Variants of a minibinder against a fungal lectin domain

The target is a ricin B lectin domain-containing protein from Dikarya.

Target sequence: MGIIPGRSYRIVNVKAGKVVDLSGTEGHSITGWEWKGGDNQKWIPERQDGLWTFRNKDKGSFLGIAGIQVDFGTRLAASDFPVQWDIVPEERDISIYRIFVPRQPCPLNVELGDNGNERNGTPIQLWGRWPADHQNWRFEEGEIYRFEVLFSSA

Starting binder sequence: GLTEEEKEEEVERLSKEIEKLSKEIKKILKEKKKKFKEAGGKDKELETDLANTAKAGLYALFILAKNSVKLFLLLAKINKEVGKIVFG

Modelled complex:
Amino acid sequence: MGIIPGRSYRIVNVKAGKVVDLSGTEGHSITGWEWKGGDNQKWIPERQDGLWTFRNKDKGSFLGIAGIQVDFGTRLAASDFPVQWDIVPEERDISIYRIFVPRQPCPLNVELGDNGNERNGTPIQLWGRWPADHQNWRFEEGEIYRFEVLFSSA
Amino acid sequence: GLTEEEKEEEVERLSKEIEKLSKEIKKILKEKKKKFKEAGGKDKELETDLANTAKAGLYALFILAKNSVKLFLLLAKINKEVGKIVFG
Repeated sequence: MGIIPGRSYRIVNVKAGKVVDLSGTEGHSITGWEWKGGDNQKWIPERQDGLWTFRNKDKGSFLGIAGIQVDFGTRLAASDFPVQWDIVPEERDISIYRIFVPRQPCPLNVELGDNGNERNGTPIQLWGRWPADHQNWRFEEGEIYRFEVLFSSA
Repeated sequence: GLTEEEKEEEVERLSKEIEKLSKEIKKILKEKKKKFKEAGGKDKELETDLANTAKAGLYALFILAKNSVKLFLLLAKINKEVGKIVFG
């Protein structure tokens, strides 16, 4: 499924099944959390020159990085300014994506930290590309049921 | 400040240091991976130790590499190799 600008998505880690959560309490921390359906767990993509920004539906701030340095292990955090991300589908399964910081000499992408630890509150961070599904993400509209266009094969 | 020639010499020195350290890191990771596999490949503490050791090693190399595009590209290659050890 493609990503449609202006729609509301939950961003789901393929390994852990946890969503990208902006803390409703302090408004800065971006961590993996169980889906609760709050608007703080919903992100609105906008497209600019082939890159993407994600506005949090609850807080209006953006999916960003902590501080100004783009390093191995840099945590994600809310930004008051739009931050551009390069969203790339995986070749093996075009329904899952990597989220890269654009224009880096070392490809740095978004992962669920601690090797994809499924505990609530696991930091989301940047790391170099690894062949691991804790660095893979799904963008899902918040429906009660999945809307799969299926023709059952026997 | 440093001349362009002096900067290039420092980059080369750091490149050699990074390569030497990367070999040591990979050796440690291969030993930990072996223990993880010998324990059945499902021991959460060994898995966590392996992944944490890999990240700590790569972060140390990143500190050496952060001021040079050439060194950062070397780090990208080493990161790929480390990922193959950890997840292979």

Every structure and binding outcome described here is a computational prediction rather than a measurement.

What does F62Y+A76D do to the starting binder? The pair is predicted to leave binding about the same. In binder helix 2, Phe62 rests against the target's Asp71 and Phe72, whereas tyrosine hydrogen-bonds to Asp71 and leaves Phe72 to the binder's Leu58. In helix 3, Asp76 keeps alanine's contact with target Cys106, reaches Pro107 and forms a salt bridge with Arg129. The new polar interactions may only repay the cost of taking these groups out of water. The starting binder remains the parent sequence, the best so far, on which the next candidate is built.

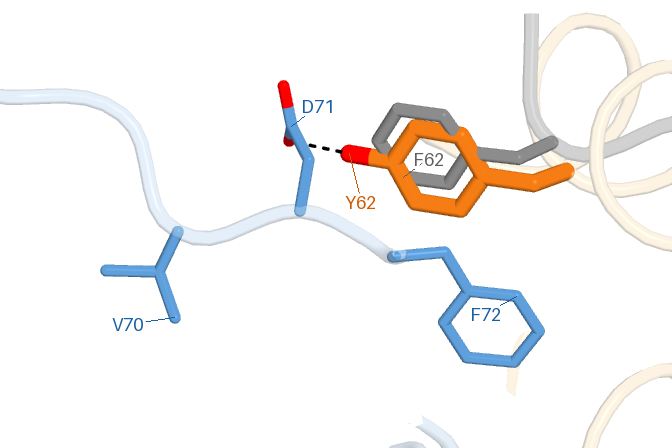
F62Y near target Val70, Asp71 and Phe72, with the old side chain in gray, the new one in orange and target residues in blue. Dashes in these pictures mark polar contacts in a single prediction; the text follows the consensus of the predictions, so the two can differ.

How does K44S, in helix 2, fare? It is predicted to improve binding greatly. Neither lysine nor serine holds a lasting contact with the target here, but nearby binder residues become engaged: Glu47 forms a salt bridge with target Lys15 and a hydrogen bond with Asn115, and Thr48 settles against Asn115. The effect appears indirect, perhaps because Lys44 competes for Glu47 along the helix. K44S joins the parent sequence.

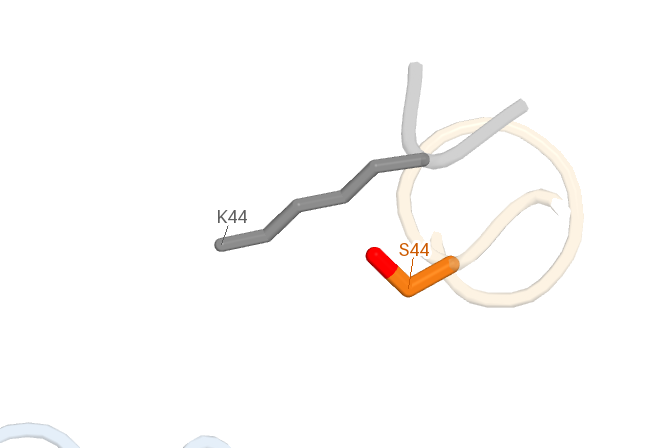
K44S, with no target residue close enough to be drawn.

What follows from A51L? This candidate is a poorer predicted binder and is set aside. Like alanine, leucine at this helix 2 position touches target Asn115. The binder's Asn52 and Lys55 gain hydrogen bonds to Asn115, but its Glu47 and Thr48 lose the contacts that came with K44S. The bulkier side chain plausibly shifts how the helix sits against this target loop.

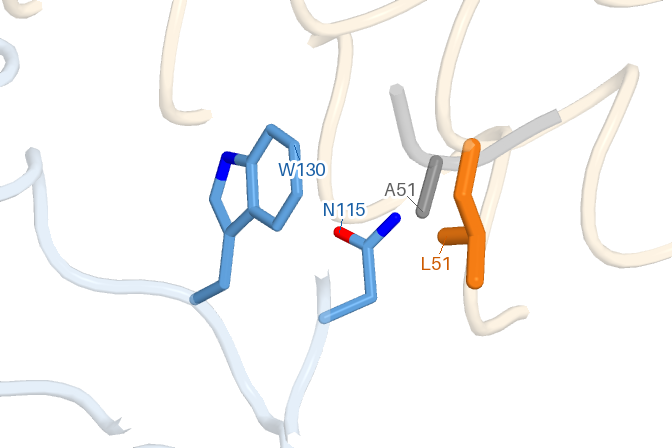
A51L beside target Asn115 and Trp130.

How does the binder respond to A54T? The change is computed to be strongly unfavorable, so Ala54 stays. In the parent sequence, this helix 2 alanine lies against target Trp130; with threonine, no reliable bound arrangement emerges. A likely reading is that the space beside the indole ring fits a methyl group and little more. Threonine's branched side chain is also less suited to a helix.

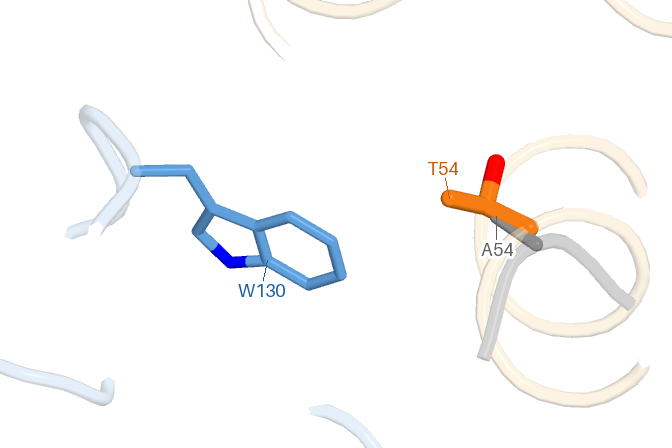
A54T next to target Trp130.

What happens with F62H+N79L? Together they are predicted to impair binding severely, and neither is kept. The binder's Phe62 touches target Asp71 in the parent sequence. Its Asn79, in helix 3, nestles against target Phe72 and Gly128 and hydrogen-bonds to Trp127, Trp130 and the backbone of Arg129. The candidate cannot be placed on the target with confidence. Leucine's inability to form side-chain hydrogen bonds is a reasonable suspect, although the effects of the two changes cannot be separated.

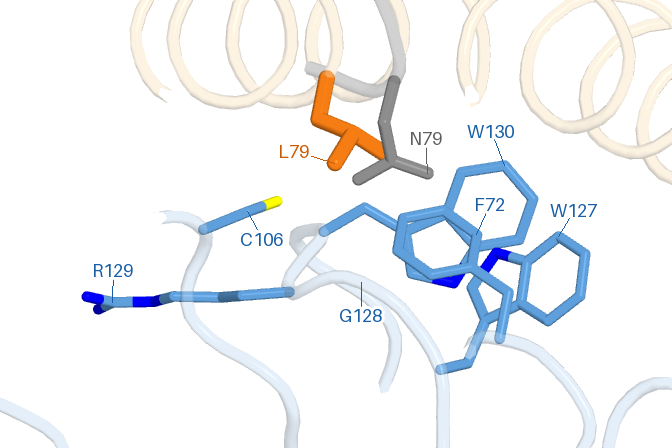
N79L among target Phe72, Cys106 and Trp127 through Trp130.

What about N79H on its own? It gives a much poorer predicted binder. His79 still meets target Phe72 and Gly128 and hydrogen-bonds to Trp127 and Trp130, but the bond to the Arg129 backbone disappears, as does the one from its own backbone to Trp130. Elsewhere, binder Glu47, Ala54 and Leu73 lose their respective contacts with target Asn115, Trp130 and Pro105. Polarity alone seems insufficient, with the larger ring unsettling the fit. Asn79 is retained.

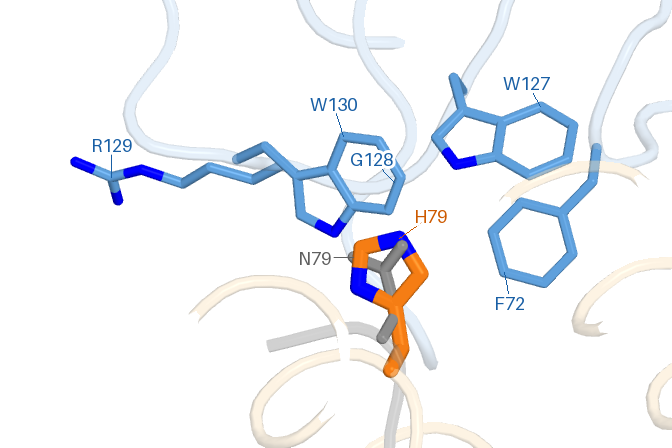
N79H with target Phe72 and Trp127 through Trp130.

Where does F87Y, near the end of helix 3, leave the design? Predicted binding is essentially unchanged. Either ring lies against target Trp130, Ala132 and His134. The added hydroxyl hydrogen-bonds to target Asn115, while the binder's Lys55 loses its bond to His134, which may amount to an even trade. The parent sequence stays as it is.

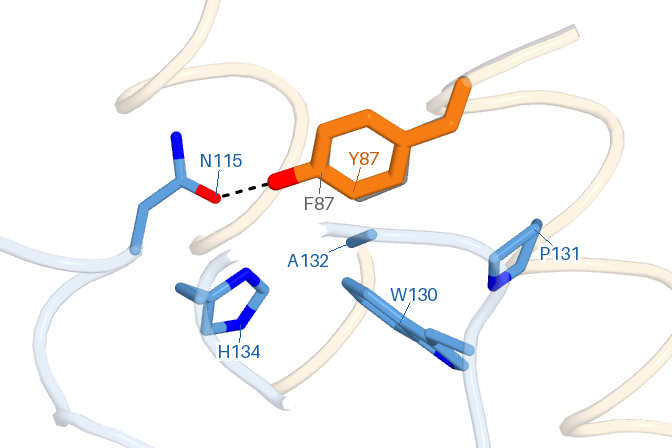
F87Y near target Asn115, Trp130, Pro131, Ala132 and His134.

What is the effect of N52R+K55L in helix 2? The combination is predicted to diminish binding sharply and is dropped. In the parent sequence, binder Asn52 hydrogen-bonds to target Asp114, while Lys55 lies along target Trp127 and Trp130, pairs with Glu111 and bonds to His134. The candidate yields no trustworthy complex. Lysine suits this site by offering a hydrocarbon stem to the rings and a charged tip to the acid. Leucine lacks that tip, though the arginine could also be responsible.

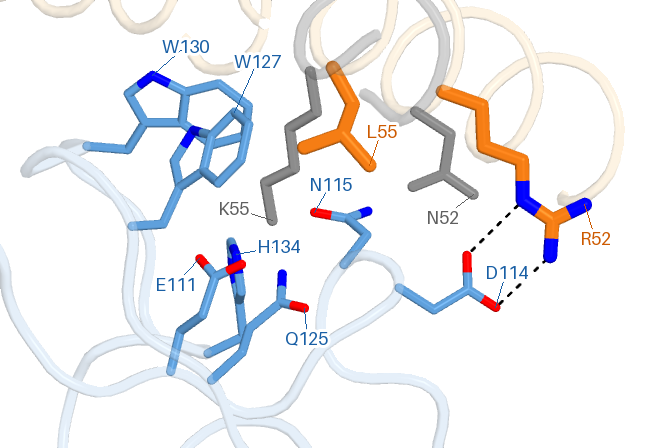
N52R+K55L facing target Glu111, Asp114, Asn115, Trp127, Trp130 and His134.

How does N79M compare with the parent sequence? It is computed to be highly unfavorable and is not carried forward. The binder's position on the target becomes uncertain, so no new contacts can be described. Methionine is flexible, but it is longer than asparagine and has no amide to offer the target segment from Trp127 to Trp130. Hydrophobic bulk apparently cannot replace those hydrogen bonds.

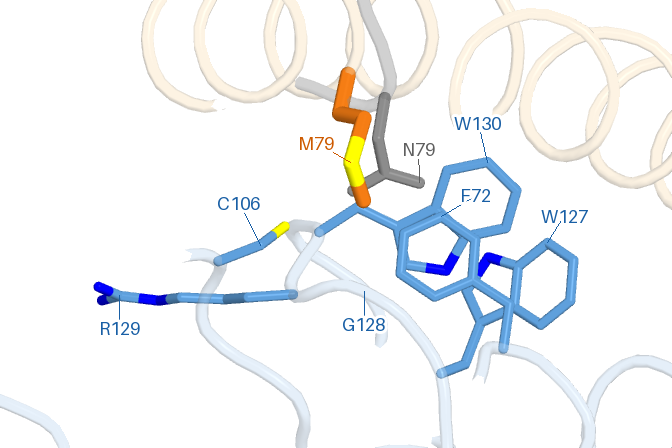
N79M amid target Phe72, Cys106 and Trp127 through Trp130.

What comes of L75A+N79F, both in helix 3? This is a far poorer predicted binder, and both changes are discarded. Binder Leu75 and Asn79 each touch target Phe72 in the parent sequence, and no dependable binding mode is found once they are replaced. Alanine shortens one side chain, while phenylalanine puts a large nonpolar ring where an amide fits. The other results at position 79 suggest that N79F could be enough to explain the loss, but the share of L75A is unknown.

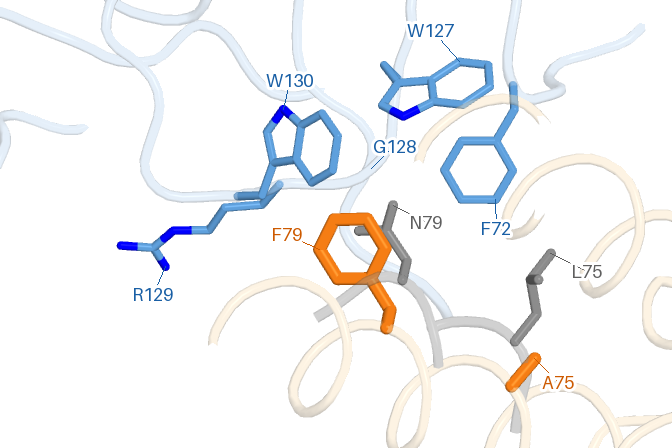
L75A+N79F beside target Phe72 and Trp127 through Trp130.

What does A54D bring? It is predicted to impair binding heavily, and alanine is kept. The binder's small methyl group against target Trp130 gives way to a carboxylate, and the complex can no longer be modelled with confidence. Burying a charge beside the ring is probably costly. Since neutral threonine also fares badly, however, the shared problem may be size, polarity or weaker helix formation.

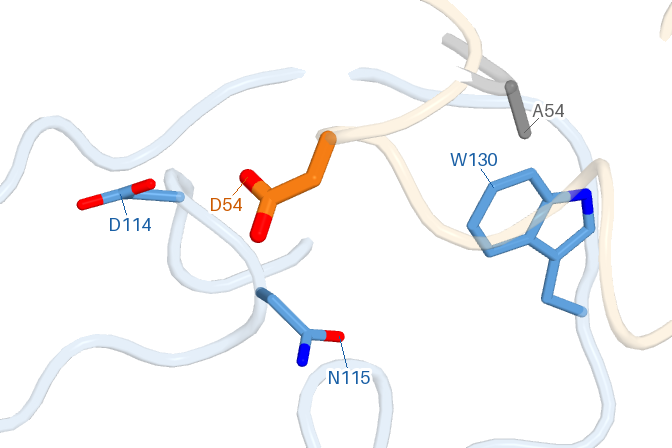
The A54D variant laid onto the earlier design's pose, with target Asp114, Asn115 and Trp130.

How does F72Q, in the binder's helix 3, turn out? It is predicted to boost binding. The binder's phenylalanine touches the target's own Phe72 and Cys106, whereas glutamine leans on target Pro105. Binder Val69 now also reaches Pro105 and binder Leu75 reaches Cys106, although Glu47 and Thr48 let go of target Lys15 and Asn115. The slimmer side chain may allow helix 3 to settle more closely on the Pro105 loop. F72Q enters the parent sequence alongside K44S.

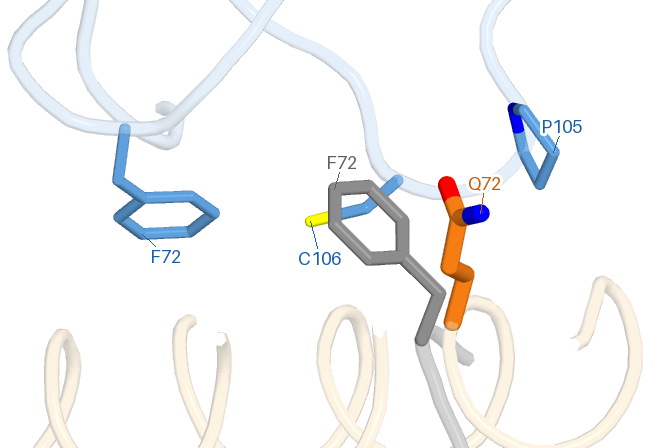
F72Q in the binder, near the target's Phe72, Pro105 and Cys106.

On this parent sequence, what does N79T do? The change is computed to be very unfavorable and is left behind. Threonine keeps only the contact with target Gly128, giving up Phe72 and the hydrogen bonds to Trp130 and the Arg129 backbone. Although small and polar, it probably lacks the reach and bonding geometry of asparagine's amide.

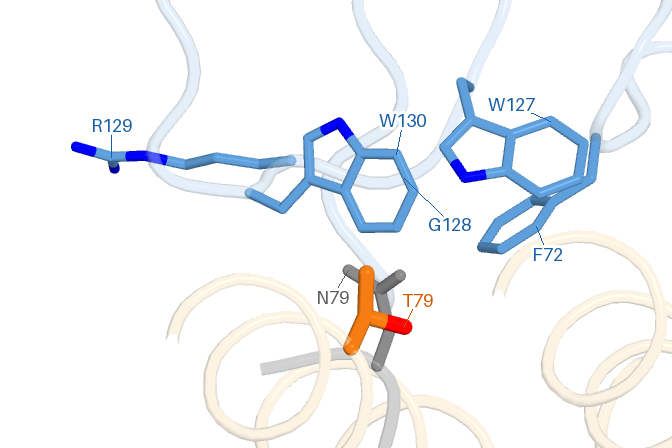
N79T with target Phe72 and Trp127 through Trp130.

What is the result of F62S+F87Y? The candidate is a better predicted binder. Ser62 stays in touch with target Phe72 but no longer with Asp71, and Tyr87 covers target Trp130, Pro131 and Ala132 just as phenylalanine does. The binder's Gln72 also gains a contact with target Cys106. These modest shifts do not clearly explain the gain. F87Y alone is neutral on an earlier parent sequence, which hints at a role for serine, but neither change is isolated on this one. Both are carried forward.

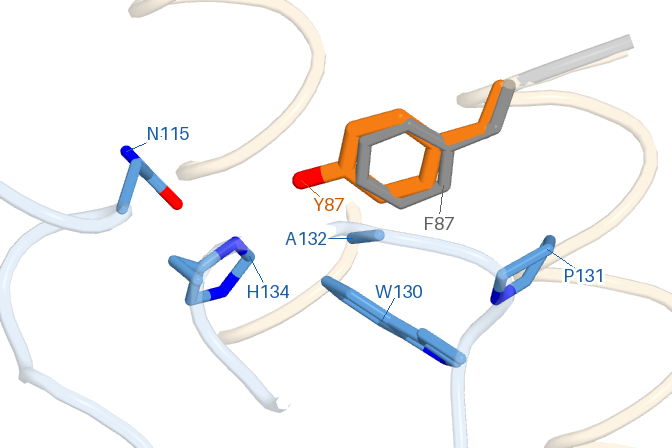
F87Y alongside target Asn115, Trp130, Pro131, Ala132 and His134.

How does N79H behave in this new background? It is predicted to diminish binding greatly, so asparagine remains. Histidine still sits against target Phe72 and Gly128 but makes none of asparagine's hydrogen bonds to Arg129 and Trp130. Binder Tyr87 gains a bond to target Asn115 while Asn52 and Lys55 lose theirs, and binder Leu58 parts from target Trp127. A similar outcome in two backgrounds suggests that the mismatch belongs to the site itself.

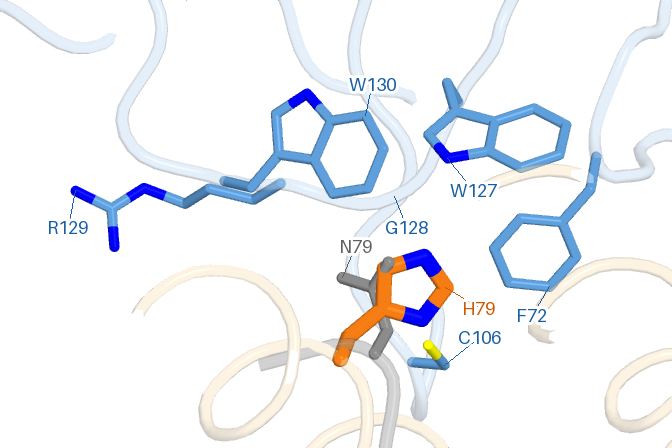
N79H among target Phe72, Cys106 and Trp127 through Trp130.

Where does K55Q+K66H stand? It is computed to be roughly neutral and is not adopted. Gln55 replaces lysine's salt bridge to target Glu111 with a hydrogen bond and still lies along Trp127 and Trp130. His66, in a binder loop, likewise exchanges a salt bridge with target Asp71 for a hydrogen bond. Binder Glu47 and Thr48 re-engage the target's Lys15 and Asn115, while binder Asn52 and residue 55 lose Asn115, and Gln72 and Leu75 lose target Cys106. A long polar side chain thus seems workable at position 55 without a charge, though the other shifts may be compensating.

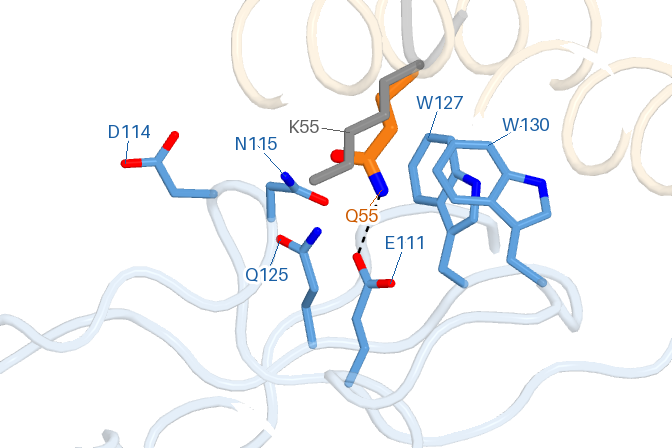
K55Q facing target Glu111, Asn115, Trp127 and Trp130.

What happens with L58F in helix 2? It is predicted to impair binding markedly, and leucine is kept. The binder's Leu58 fits among target Phe72, Trp127 and Trp130, whereas phenylalanine loses Trp130. Binder Ala51 and Tyr87 pick up target Asn115 and binder Val82 meets Trp130, but Asn52 and Lys55 lose their bonds to Asn115 and Gln72 leaves target Cys106. The rigid ring is probably too large for this aromatic hollow and displaces its neighbors.

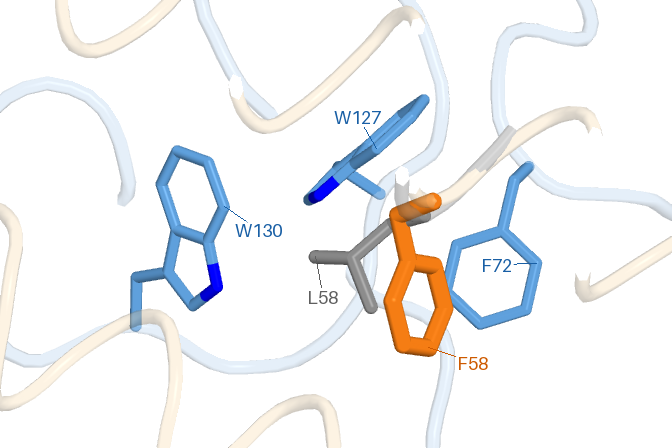
L58F among target Phe72, Trp127 and Trp130.

The best design overall carries K44S+F62S+F72Q+F87Y and is a far better predicted binder than the starting sequence, with a confidently modelled interface.

Final binder sequence: GLTEEEKEEEVERLSKEIEKLSKEIKKILKEKKKKFKEAGGKDSELETDLANTAKAGLYALSILAKNSVKLQLLLAKINKEVGKIVYG

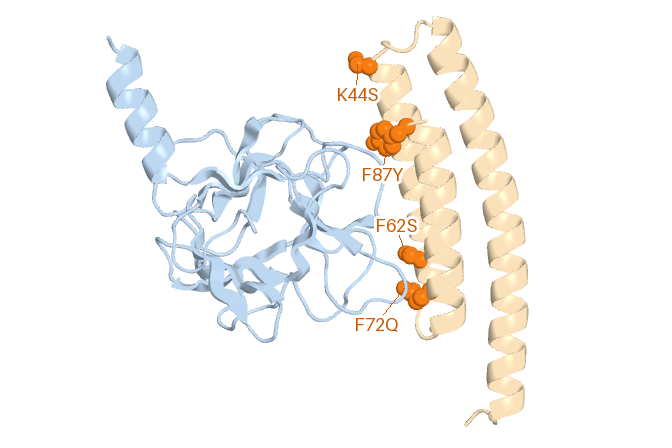
The whole final complex, with the target in pale blue, the binder in pale orange and the side chains that differ from the start as orange spheres.

The predictions favor a binder that fits closely around the target's Phe72, Trp127 and Trp130. Binder position 79 calls for asparagine, which bonds to target Trp130 and the Arg129 backbone; histidine, methionine and threonine are each strongly disfavored, as are the pairs containing leucine or phenylalanine there. Binder position 54 favors alanine over threonine or aspartate, position 58 leucine over phenylalanine, and position 51 alanine over leucine, so added bulk on this face of helix 2 is best avoided. Position 55 suits a long side chain with a polar tip, lysine or apparently glutamine, that crosses the target's tryptophans to reach Glu111. Position 87 accepts either phenylalanine or tyrosine against target Trp130 and Ala132.

Around that core, the predictions favor smaller polar side chains on the binder: serine at 44, away from direct contact, glutamine at 72, and serine at 62 when paired with Tyr87. In the best design, the binder's nonpolar Val69, Leu73, Leu75 and Ala76 line the target's Pro105 and Cys106, and its Lys66 pairs with target Asp71. An extra hydrogen bond or salt bridge at the rim does not reliably improve predicted binding, and preserving the fit around target Trp130 appears to matter much more.